The surface of Amygdalobacter dihydrofolate reductase considered here poses a problem of mixed chemistry. Nonpolar side chains lie among lysines, arginines and other polar groups, so a binder must cover hydrophobic surface while compensating any charges it removes from water. A helical minibinder of 65 residues is varied against this site, and each mutant is compared with the incumbent, the best design so far. Structures and effects on binding alike are computational estimates, presumably sensible but never measured.

Target sequence: MENLTLVAAIDKNLAIGYKGELLVRIKSDLKHFKELTLGQRVIYGKNTLLTFPNAKPLKGRENVILAPADFVVASEAERPCQVCHSLAELETYLASCDDKLVNFGIGGASVYAQLLPFATALELTEIDHAFQEADTYFPDFRLSFIKTECTDYMLDTETNLQYRYVRYERVRR

Starting binder: NEELSEEEKFKEFEEELKRELPSEEEAKEVLALFRSDLKTDEERRELRRKYPKYYNQFLLAFYLN

This is the structural model for those sequences.
């Protein structure tokens, strides 16, 4: 898998979710996510699909869903997507793609864990908070990646949370 | 994607709200959560408390899609 970047919002403890939901929704972060991924390929699990508007694939992206063999796209798919039932099928599908799209892994925890060994970059939103209730975490990436770009902390006035955008790149050897 | 005027974007969004919500009155109130010129900041805070599920649902639709 070439050109693979993981995108996530994490807290101080690498938490990404609680009981199947995001820890928080920050308007600027949603816009940032769209700007990163629009026109590209997004790879995500079934549970992440369920968090999207109307539980449908994202508009303006090439959607690839990593899901069990019994997964069926709900009703009539208004937005075409590729379903892969294993990492091996995903690798085969991506190798068949002859395009210039960046591959973005966008969650959830199982997808991040499976894709992290292949990722060359991470685009993380780092929330300056430790959520008391969290049950889902981003994998520990610190041994394999170094920070290459980092914004100043910004304040989200609706949540009163500070956050920043950080790019990490895999250490090459 | 970036060709729509801001008014056209809100018009498309309002039509989505009307399709998804039980009443036109609810659609107008939820629209005000995203279109700041319709209500004061205090009124929008009250509306966010009134429609927490709709706010979260359409926050994603408006900014993510």
């Amino acid at each position: 898998m070439e050109n693979l970047t993981l995108v996530a919002a994490i807290d101080k403890n690498l938490a990404i979710g609680y009981k199947g939901e995001l820890l928080v929704r920050i308007k600027s972060d949603l816009k940032h996510f769209k700007e990163l991924t629009l026109g590209q390929r997004v790879i995500y699990g079934k549970n992440t699909l369920l968090t999207f508007p109307n539980a449908k694939p994202l508009k303006g992206r090439e959607n690839v869903i990593l899901a069990p063999a019994d997964f069926v796209v709900a009703s009539e798919a208004e937005r075409p997507c590729q379903v892969c039932h294993s990492l091996a099928e995903l690798e085969t599908y991506l190798a068949s793609c002859d395009d210039k799209l960046v591959n973005f892994g966008i969650g959830g925890a199982s997808v991040y864990a499976q894709l992290l060994p292949f990722a060359t970059a991470l685009e993380l939103t780092e929330i300056d908070h430790a959520f008391q209730e969290a049950d889902t975490y981003f994998p520990d990436f610190r041994l394999s990646f170094i920070k290459t770009e980092c914004t100043d902390y910004m304040l989200d006035t609706e949540t009163n949370l500070q956050y920043r955008y950080v790019r990490y790149e895999r250490v090459r050897r | 994607n970036e060709e729509l005027s801001e008014e056209e974007k809100f018009k498309e969004f309002e039509e989505e709200l009307k399709r998804e919500l039980p009443s036109e009155e609810e659609a107008k109130e939820v629209l005000a959560l995203f279109r700041s010129d319709l209500k004061t900041d205090e009124e929008r805070r009250e509306l966010r408390r009134k429609y927490p599920k709709y706010y979260n649902q359409f926050l994603l639709a408006f900014y993510l899609n």

## Mutant 1: positions 33 and 61

Leu33→Trp/Ala61→Glu is disfavored by the calculation. Originally, Leu33 in helix 2 only grazes target Lys27, and Ala61 in helix 4 rests on target Pro53. The mutant cannot be placed reliably. A carboxylate may suit the proline ring poorly, although the bulky tryptophan could also be responsible.

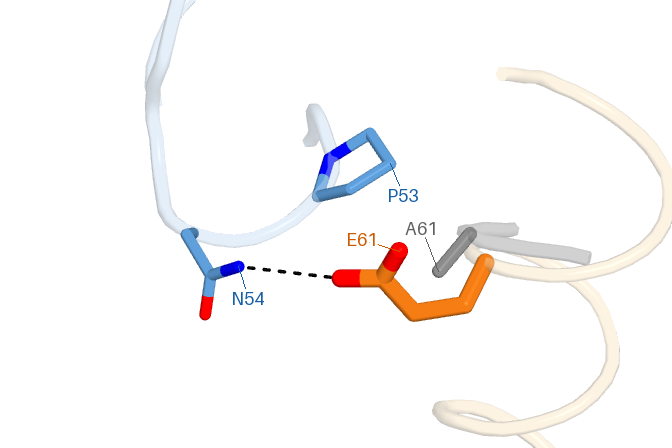
Ala61→Glu near target Pro53 and Asn54, with the old side chain gray, the new one orange and target residues blue. Throughout, dashed lines are the polar contacts of just the one model drawn; only those that persist from model to model count as bonds in the text.

## Mutant 2: position 60

With Leu60→Thr, predicted binding is greatly improved, and the mutant becomes the incumbent. The helix 4 leucine lies against target Arg25, Leu30 and Pro53. Threonine keeps the proline contact and hydrogen-bonds to the arginine, while binder Leu4 and Glu12 reach target Lys59 and Asn54, respectively. A smaller, partly polar side chain probably fits this border between charged and nonpolar surface better.

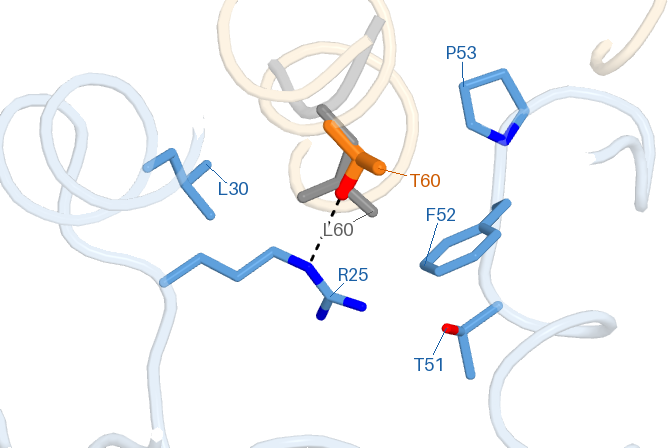
Leu60→Thr among target Arg25, Leu30 and Pro53.

## Mutant 3: positions 2 and 12

Glu2→Leu/Glu12→Asp is computed to be favorable, and both replacements are retained. In the N-terminal loop, a glutamate that hardly reaches target Lys59 gives way to a leucine lying on target Leu38 and Gly60. Binder Glu3 also settles against target Lys34 and Leu38. Asp12 in helix 1 preserves the backbone hydrogen bond to target Asn54 and the salt bridge to target Arg79, so the loop packing is the likelier cause.

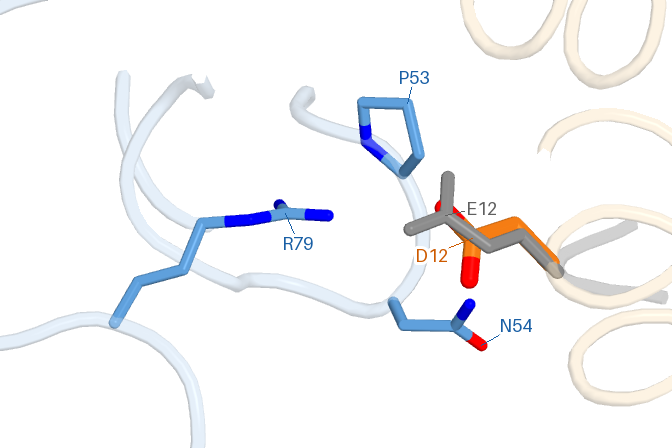
Glu12→Asp beside target Pro53, Asn54 and Arg79.

## Mutant 4: positions 9, 55 and 63

Lys9→Glu/Tyr55→Arg/Tyr63→Phe sharply reduces predicted binding, leaving no dependable complex. Reversing binder Lys9 should relieve repulsion from target Lys34. Any such benefit is apparently outweighed in helix 4, where the incumbent's Tyr55 hydrogen-bonds to target Glu158 and its Tyr63 covers target Lys27, Leu30 and Lys31.

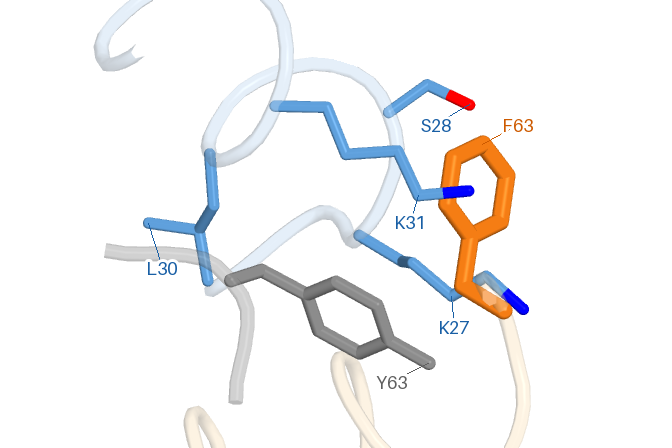
Tyr63→Phe, overlaid on the incumbent's pose, near target Lys27, Leu30 and Lys31.

## Mutant 5: positions 12 and 48

The calculation strongly disfavors Asp12→Pro/Arg48→Pro and finds no convincing pose. Binder Asp12 normally engages target Asn54 and Arg79, whereas binder Arg48 is peripheral. Proline lacks an amide hydrogen and may distort helices 1 and 3.

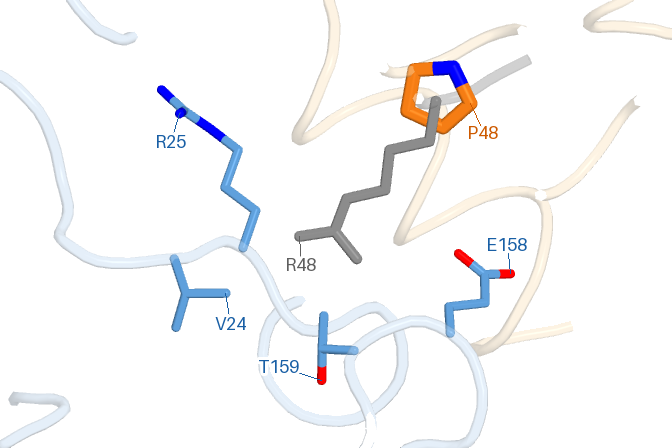
Arg48→Pro, overlaid on the incumbent's pose, near target Arg25, Glu158 and Thr159.

## Mutant 6: positions 12 and 45

Asp12→Glu/Arg45→Lys is computed to be highly unfavorable. Binder position 12 loses target Asn54 and Arg79, and the helix 3 lysine keeps neither arginine's hydrogen bond to the target Thr157 backbone nor its packing against target Glu158. Both charges are conserved, which suggests that geometry matters, though Glu12 makes its contacts in an earlier incumbent.

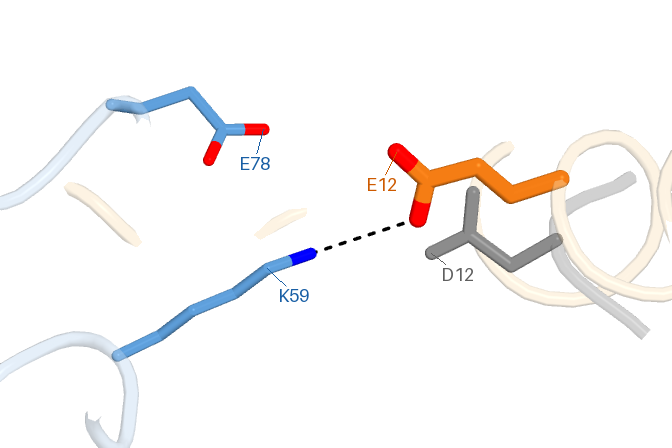
Asp12→Glu near target Lys59 and Glu78, with the incumbent overlaid on the new pose.

## Mutant 7: positions 2, 12 and 41

For Leu2→Val/Asp12→Ala/Asp41→Glu, predicted binding is much reduced. The shorter valine no longer reaches target Leu38 and Gly60, and alanine keeps the backbone bond to target Asn54 but cannot pair with target Arg79. A new hydrogen bond from Glu41 in helix 3 to target Thr157 evidently does not compensate.

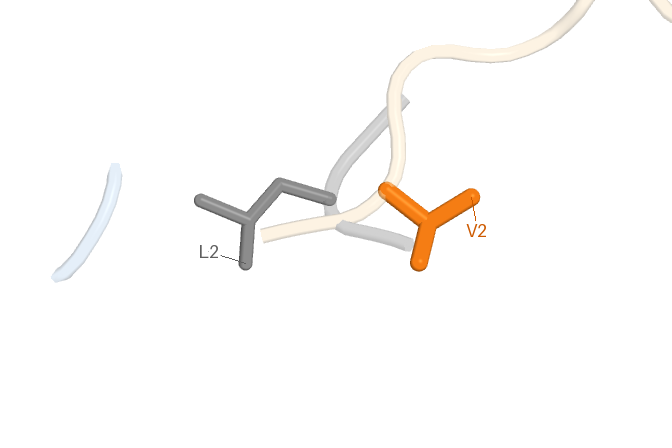
Leu2→Val, with the incumbent overlaid on the new pose and no target residue near enough to draw.

## Mutant 8: positions 15, 55 and 63

Glu15→Leu/Tyr55→Arg/Tyr63→Asn is heavily disfavored by the calculation, and its placement is uncertain. Glu15 in helix 1 merely skirts target Asn54 and Lys56. Suspicion therefore falls on losing the tyrosines, which bond to target Glu158 and cover the target helix around Leu30.

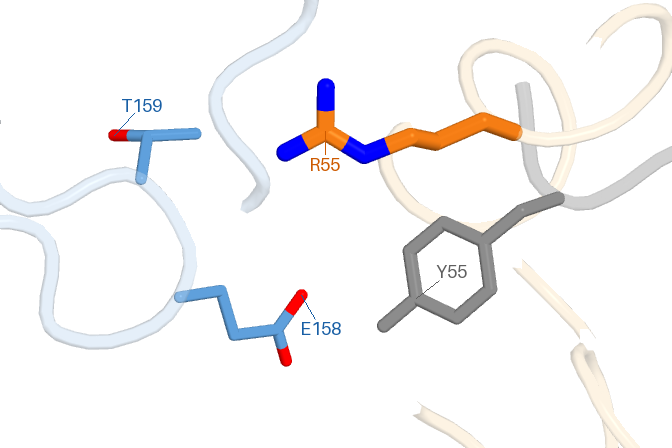
Tyr55→Arg, overlaid on the incumbent's pose, beside target Glu158 and Thr159.

## Mutant 9: positions 16, 45 and 64

Glu16→Leu/Arg45→Lys/Leu64→Phe greatly reduces predicted binding. In the C-terminal loop, phenylalanine retains leucine's contacts with target Phe33, Phe52 and Leu58 and adds target Leu30. However, binder Leu16 and Lys45 lose the hydrogen bonds to the target backbone at Asn54 and Thr157, respectively. These polar losses may dominate, leaving the phenylalanine's own effect unresolved.

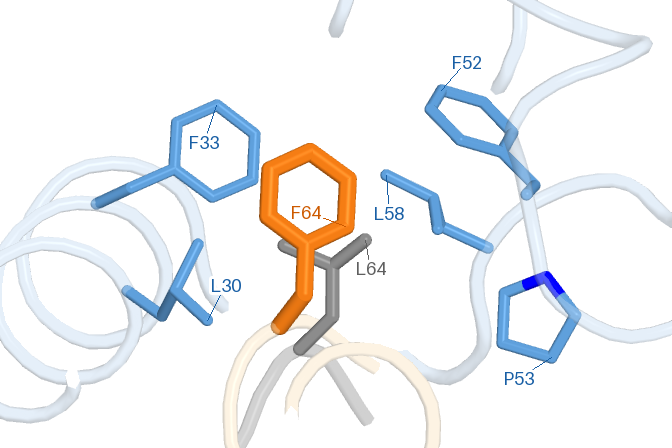
Leu64→Phe among target Leu30, Phe33, Phe52 and Leu58.

## Mutant 10: positions 3, 41 and 65

Glu3→Ser/Asp41→Asn/Asn65→Asp is computed to be very unfavorable, with no trustworthy pose. Serine cannot reproduce the salt bridge to target Lys34, and aspartate lacks the amide that probably lets binder Asn65 donate a hydrogen bond to the target Lys59 backbone. Binder Asp41 has little contact to lose.

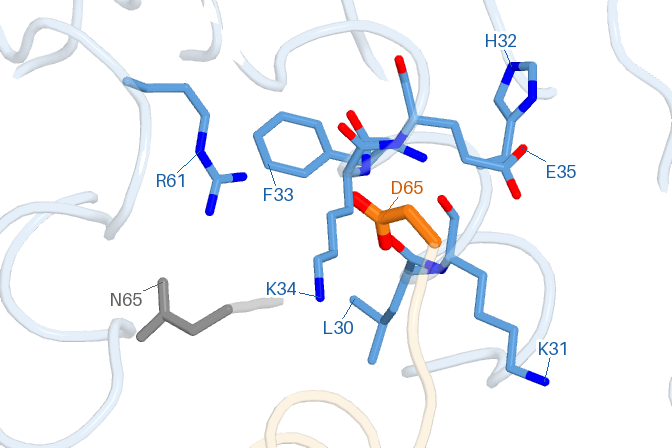
Asn65→Asp, overlaid on the incumbent's pose, near target Phe33, Lys34 and Arg61.

## Mutant 11: positions 3, 55 and 59

With Glu3→Leu/Tyr55→Asn/Leu59→Asn, predicted binding falls steeply and the complex becomes ill-defined. The original residues respectively pair with target Lys34, hydrogen-bond to target Glu158 and lean on target Arg25. Lost charge, reach and nonpolar surface could each contribute.

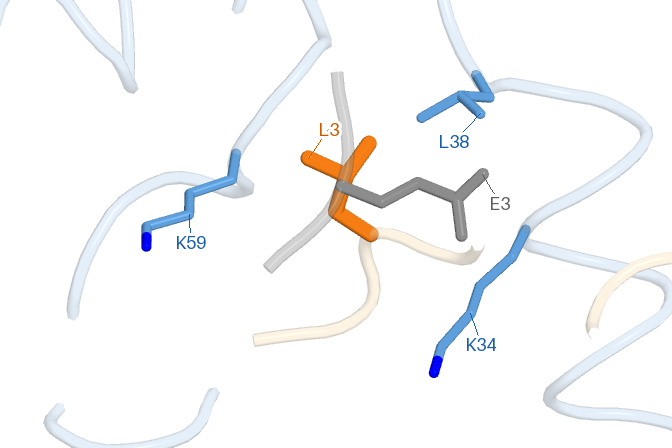
Glu3→Leu beside target Lys34, Leu38 and Lys59.

## Mutant 12: positions 44, 60 and 64

Arg44→Lys/Thr60→Glu/Leu64→Arg is strongly disfavored by the calculation, which yields no secure arrangement. Charges replace binder Thr60, beside target Pro53, and binder Leu64, against target Phe33, Phe52 and Leu58, and burying them is probably costly. The salt bridge from binder Arg44 to target Glu158 may also suffer.

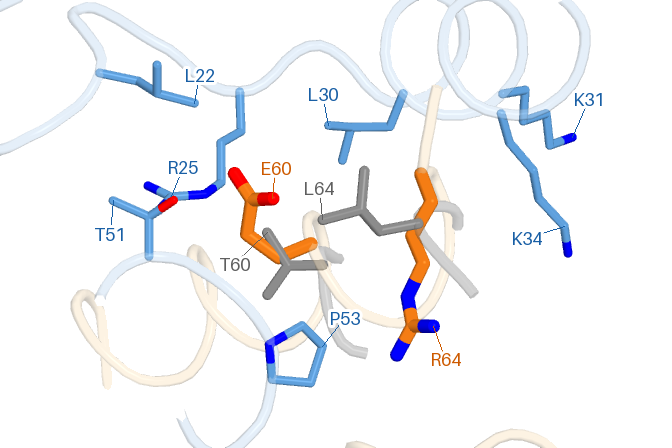
Thr60→Glu/Leu64→Arg, overlaid on the incumbent's pose, near target Arg25, Leu30, Lys34 and Pro53.

## Mutant 13: positions 2 and 60

Leu2→Glu/Thr60→Leu restores two starting residues, and predicted binding is far weaker. The binder's N-terminal loop releases target Leu38 and Gly60, while its Leu60 regains target Leu30. As in mutant 2, more nonpolar contact at binder position 60 does not appear to be an advantage.

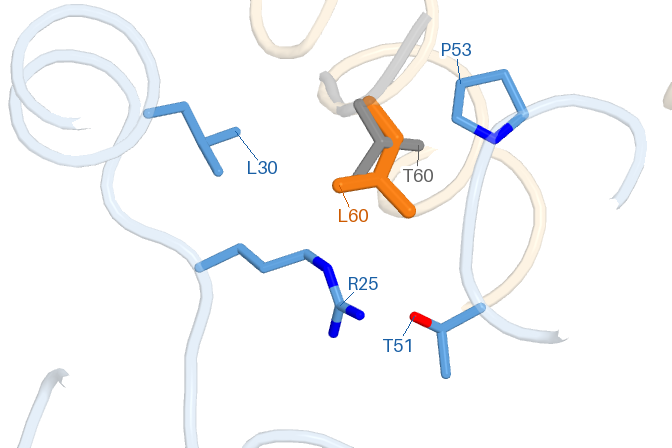
Thr60→Leu among target Arg25, Leu30, Thr51 and Pro53.

## Mutant 14: positions 3, 16 and 65

Glu3→Tyr/Glu16→Phe/Asn65→Leu carries a large computed penalty. Tyrosine still touches target Leu38 but forfeits the salt bridge to target Lys34, and phenylalanine holds target Asn54 only through its own backbone. Leucine exchanges hydrogen bonds to target Lys59 and Arg61 for contact with target Pro53 and Leu58. Hydrophobic bulk seems a poor substitute for these polar links.

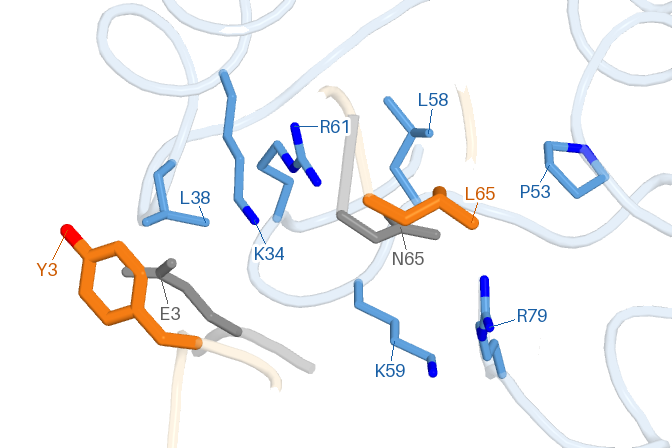
Glu3→Tyr/Asn65→Leu near target Lys34, Leu38, Pro53, Leu58 and Arg61.

## Mutant 15: positions 41, 57 and 61

Asp41→Glu/Gln57→Arg/Ala61→Val is favored by the calculation and becomes the incumbent. The longer Glu41 hydrogen-bonds to target Thr157, and valine maintains alanine's contact with target Pro53. In helix 4, where Gln57 has no stable partner, arginine bonds to the target backbone at Thr51 and Phe52 despite the nearby positive charge of target Arg25. The added hydrogen bonds plausibly explain the gain, but no replacement is tested alone.

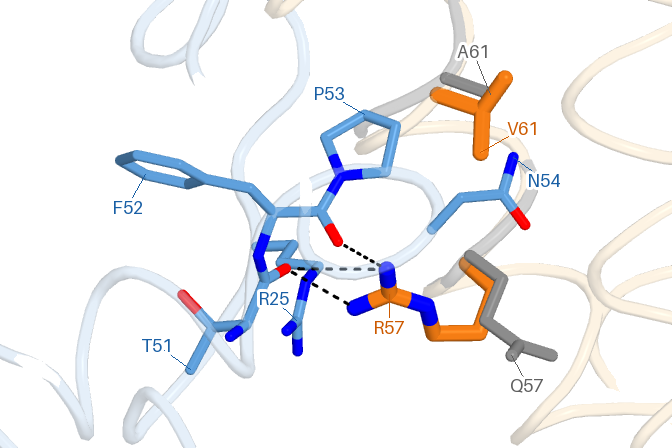
Gln57→Arg/Ala61→Val near target Arg25, Thr51, Phe52 and Pro53.

## Mutant 16: position 44

Arg44→Lys leaves predicted binding essentially unchanged and is not adopted. This helix 3 position loses its salt bridge to target Glu158 and approaches target Lys27, while binder Glu41 releases target Thr157. These links may be dispensable, or offset by new packing of binder Arg48 against target Glu158.

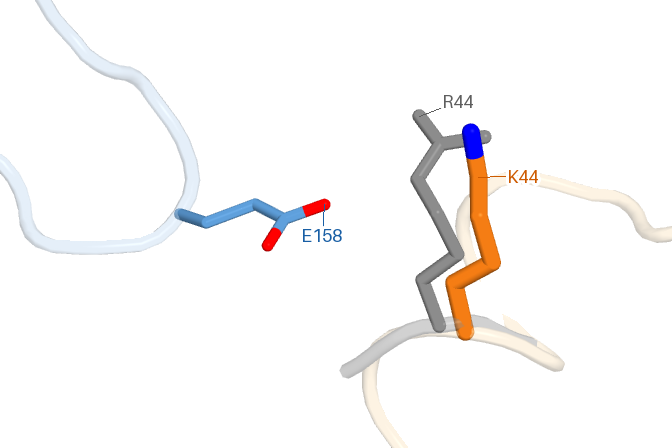
Arg44→Lys beside target Glu158.

## Mutant 17: position 16

Glu16→Ala alone is computed to be highly unfavorable. The helix 1 glutamate lies against target Asn54 and hydrogen-bonds to its backbone, whereas alanine offers only a main-chain bond. Binder Glu3 also loses its packing, suggesting that Glu16 helps to position the whole N-terminal region.

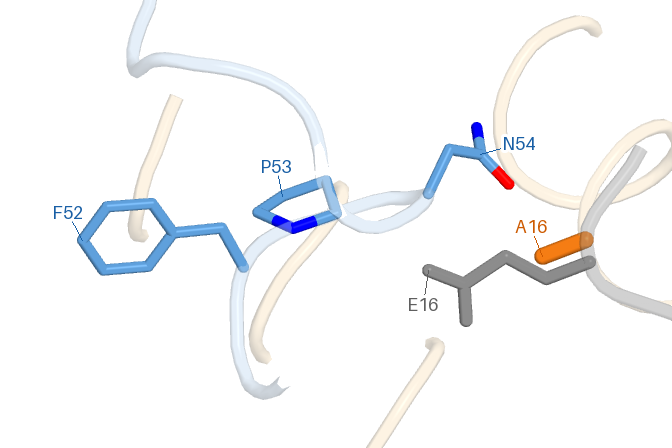
Glu16→Ala beside target Phe52, Pro53 and Asn54.

## Mutant 18: positions 3, 16 and 59

For Glu3→Tyr/Glu16→Ala/Leu59→Glu, predicted binding is severely reduced and no credible pose emerges. Losing binder Glu16 at target Asn54 may suffice, given mutant 17. Tyrosine additionally removes the charge paired with target Lys34, while binder Leu59 has only marginal contacts beforehand.

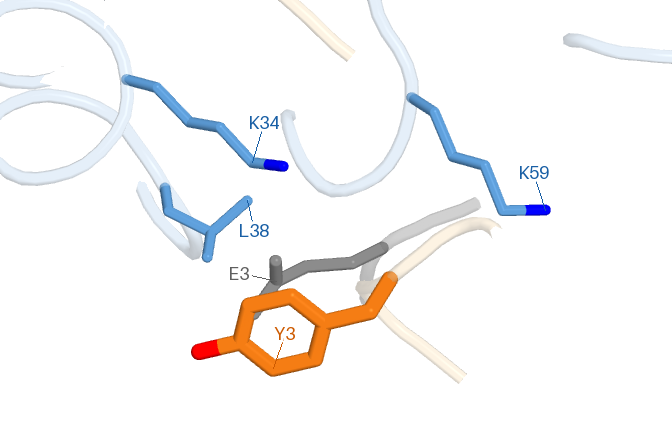
Glu3→Tyr beside target Lys34, Leu38 and Lys59.

## Mutant 19: positions 2, 12 and 30

Leu2→Glu/Asp12→Glu/Val30→Ile is disfavored by the calculation. Binder Glu12 keeps the backbone bond to target Asn54 and gains a salt bridge to target Arg79, and position 30 in helix 2 remains without a steady partner. The likeliest cause is the loss of leucine's packing against target Leu38 and Gly60.

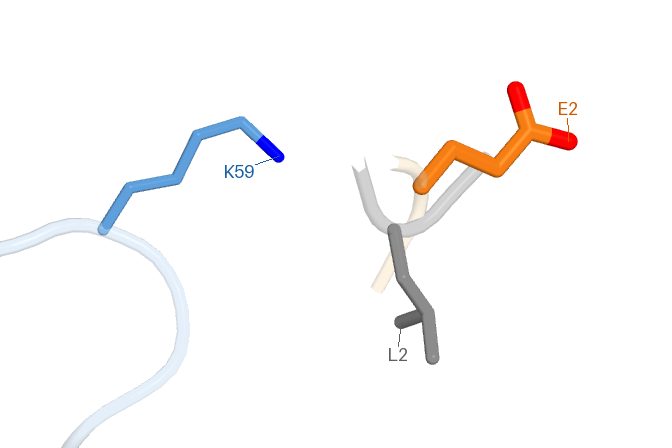
Leu2→Glu near target Lys59, with the incumbent overlaid on the new pose.

## What the predictions favor

The best design is mutant 15, which carries Glu2→Leu/Glu12→Asp/Asp41→Glu/Gln57→Arg/Leu60→Thr/Ala61→Val. Its predicted binding is far better than that of the starting binder, and its interface is modelled with confidence.

Final binder: NLELSEEEKFKDFEEELKRELPSEEEAKEVLALFRSDLKTEEERRELRRKYPKYYNRFLTVFYLN

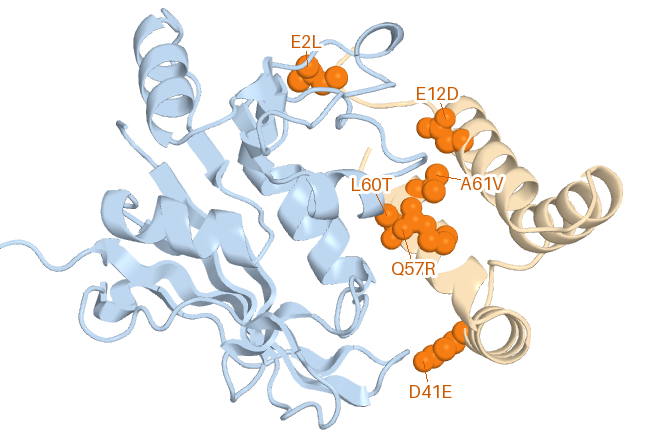
The final complex, with the target pale blue, the binder pale orange and side chains that differ from the start as orange spheres.

The predictions favor a binder whose helix 4 and both termini provide packing, supported by specific hydrogen bonds. The firmest evidence, from single replacements, supports threonine over leucine at position 60, between target Arg25 and Pro53, and glutamate over alanine at position 16, against target Asn54.

Combined replacements suggest leucine at position 2 for target Leu38 and Gly60, a nonpolar residue at 64 for target Phe33, Phe52 and Leu58, and tyrosines at 55 and 63 for target Glu158 and the helix around target Leu30. They also support binder Glu3 opposite target Lys34, and hydrogen bonding from binder Arg57 and Asn65 to the target backbone. Binder position 44 tolerates lysine. The calculation disfavors mutants that put proline in the helices, place charge on the nonpolar patches, or trade the polar links of binder positions 3, 16 and 65 for hydrophobic bulk.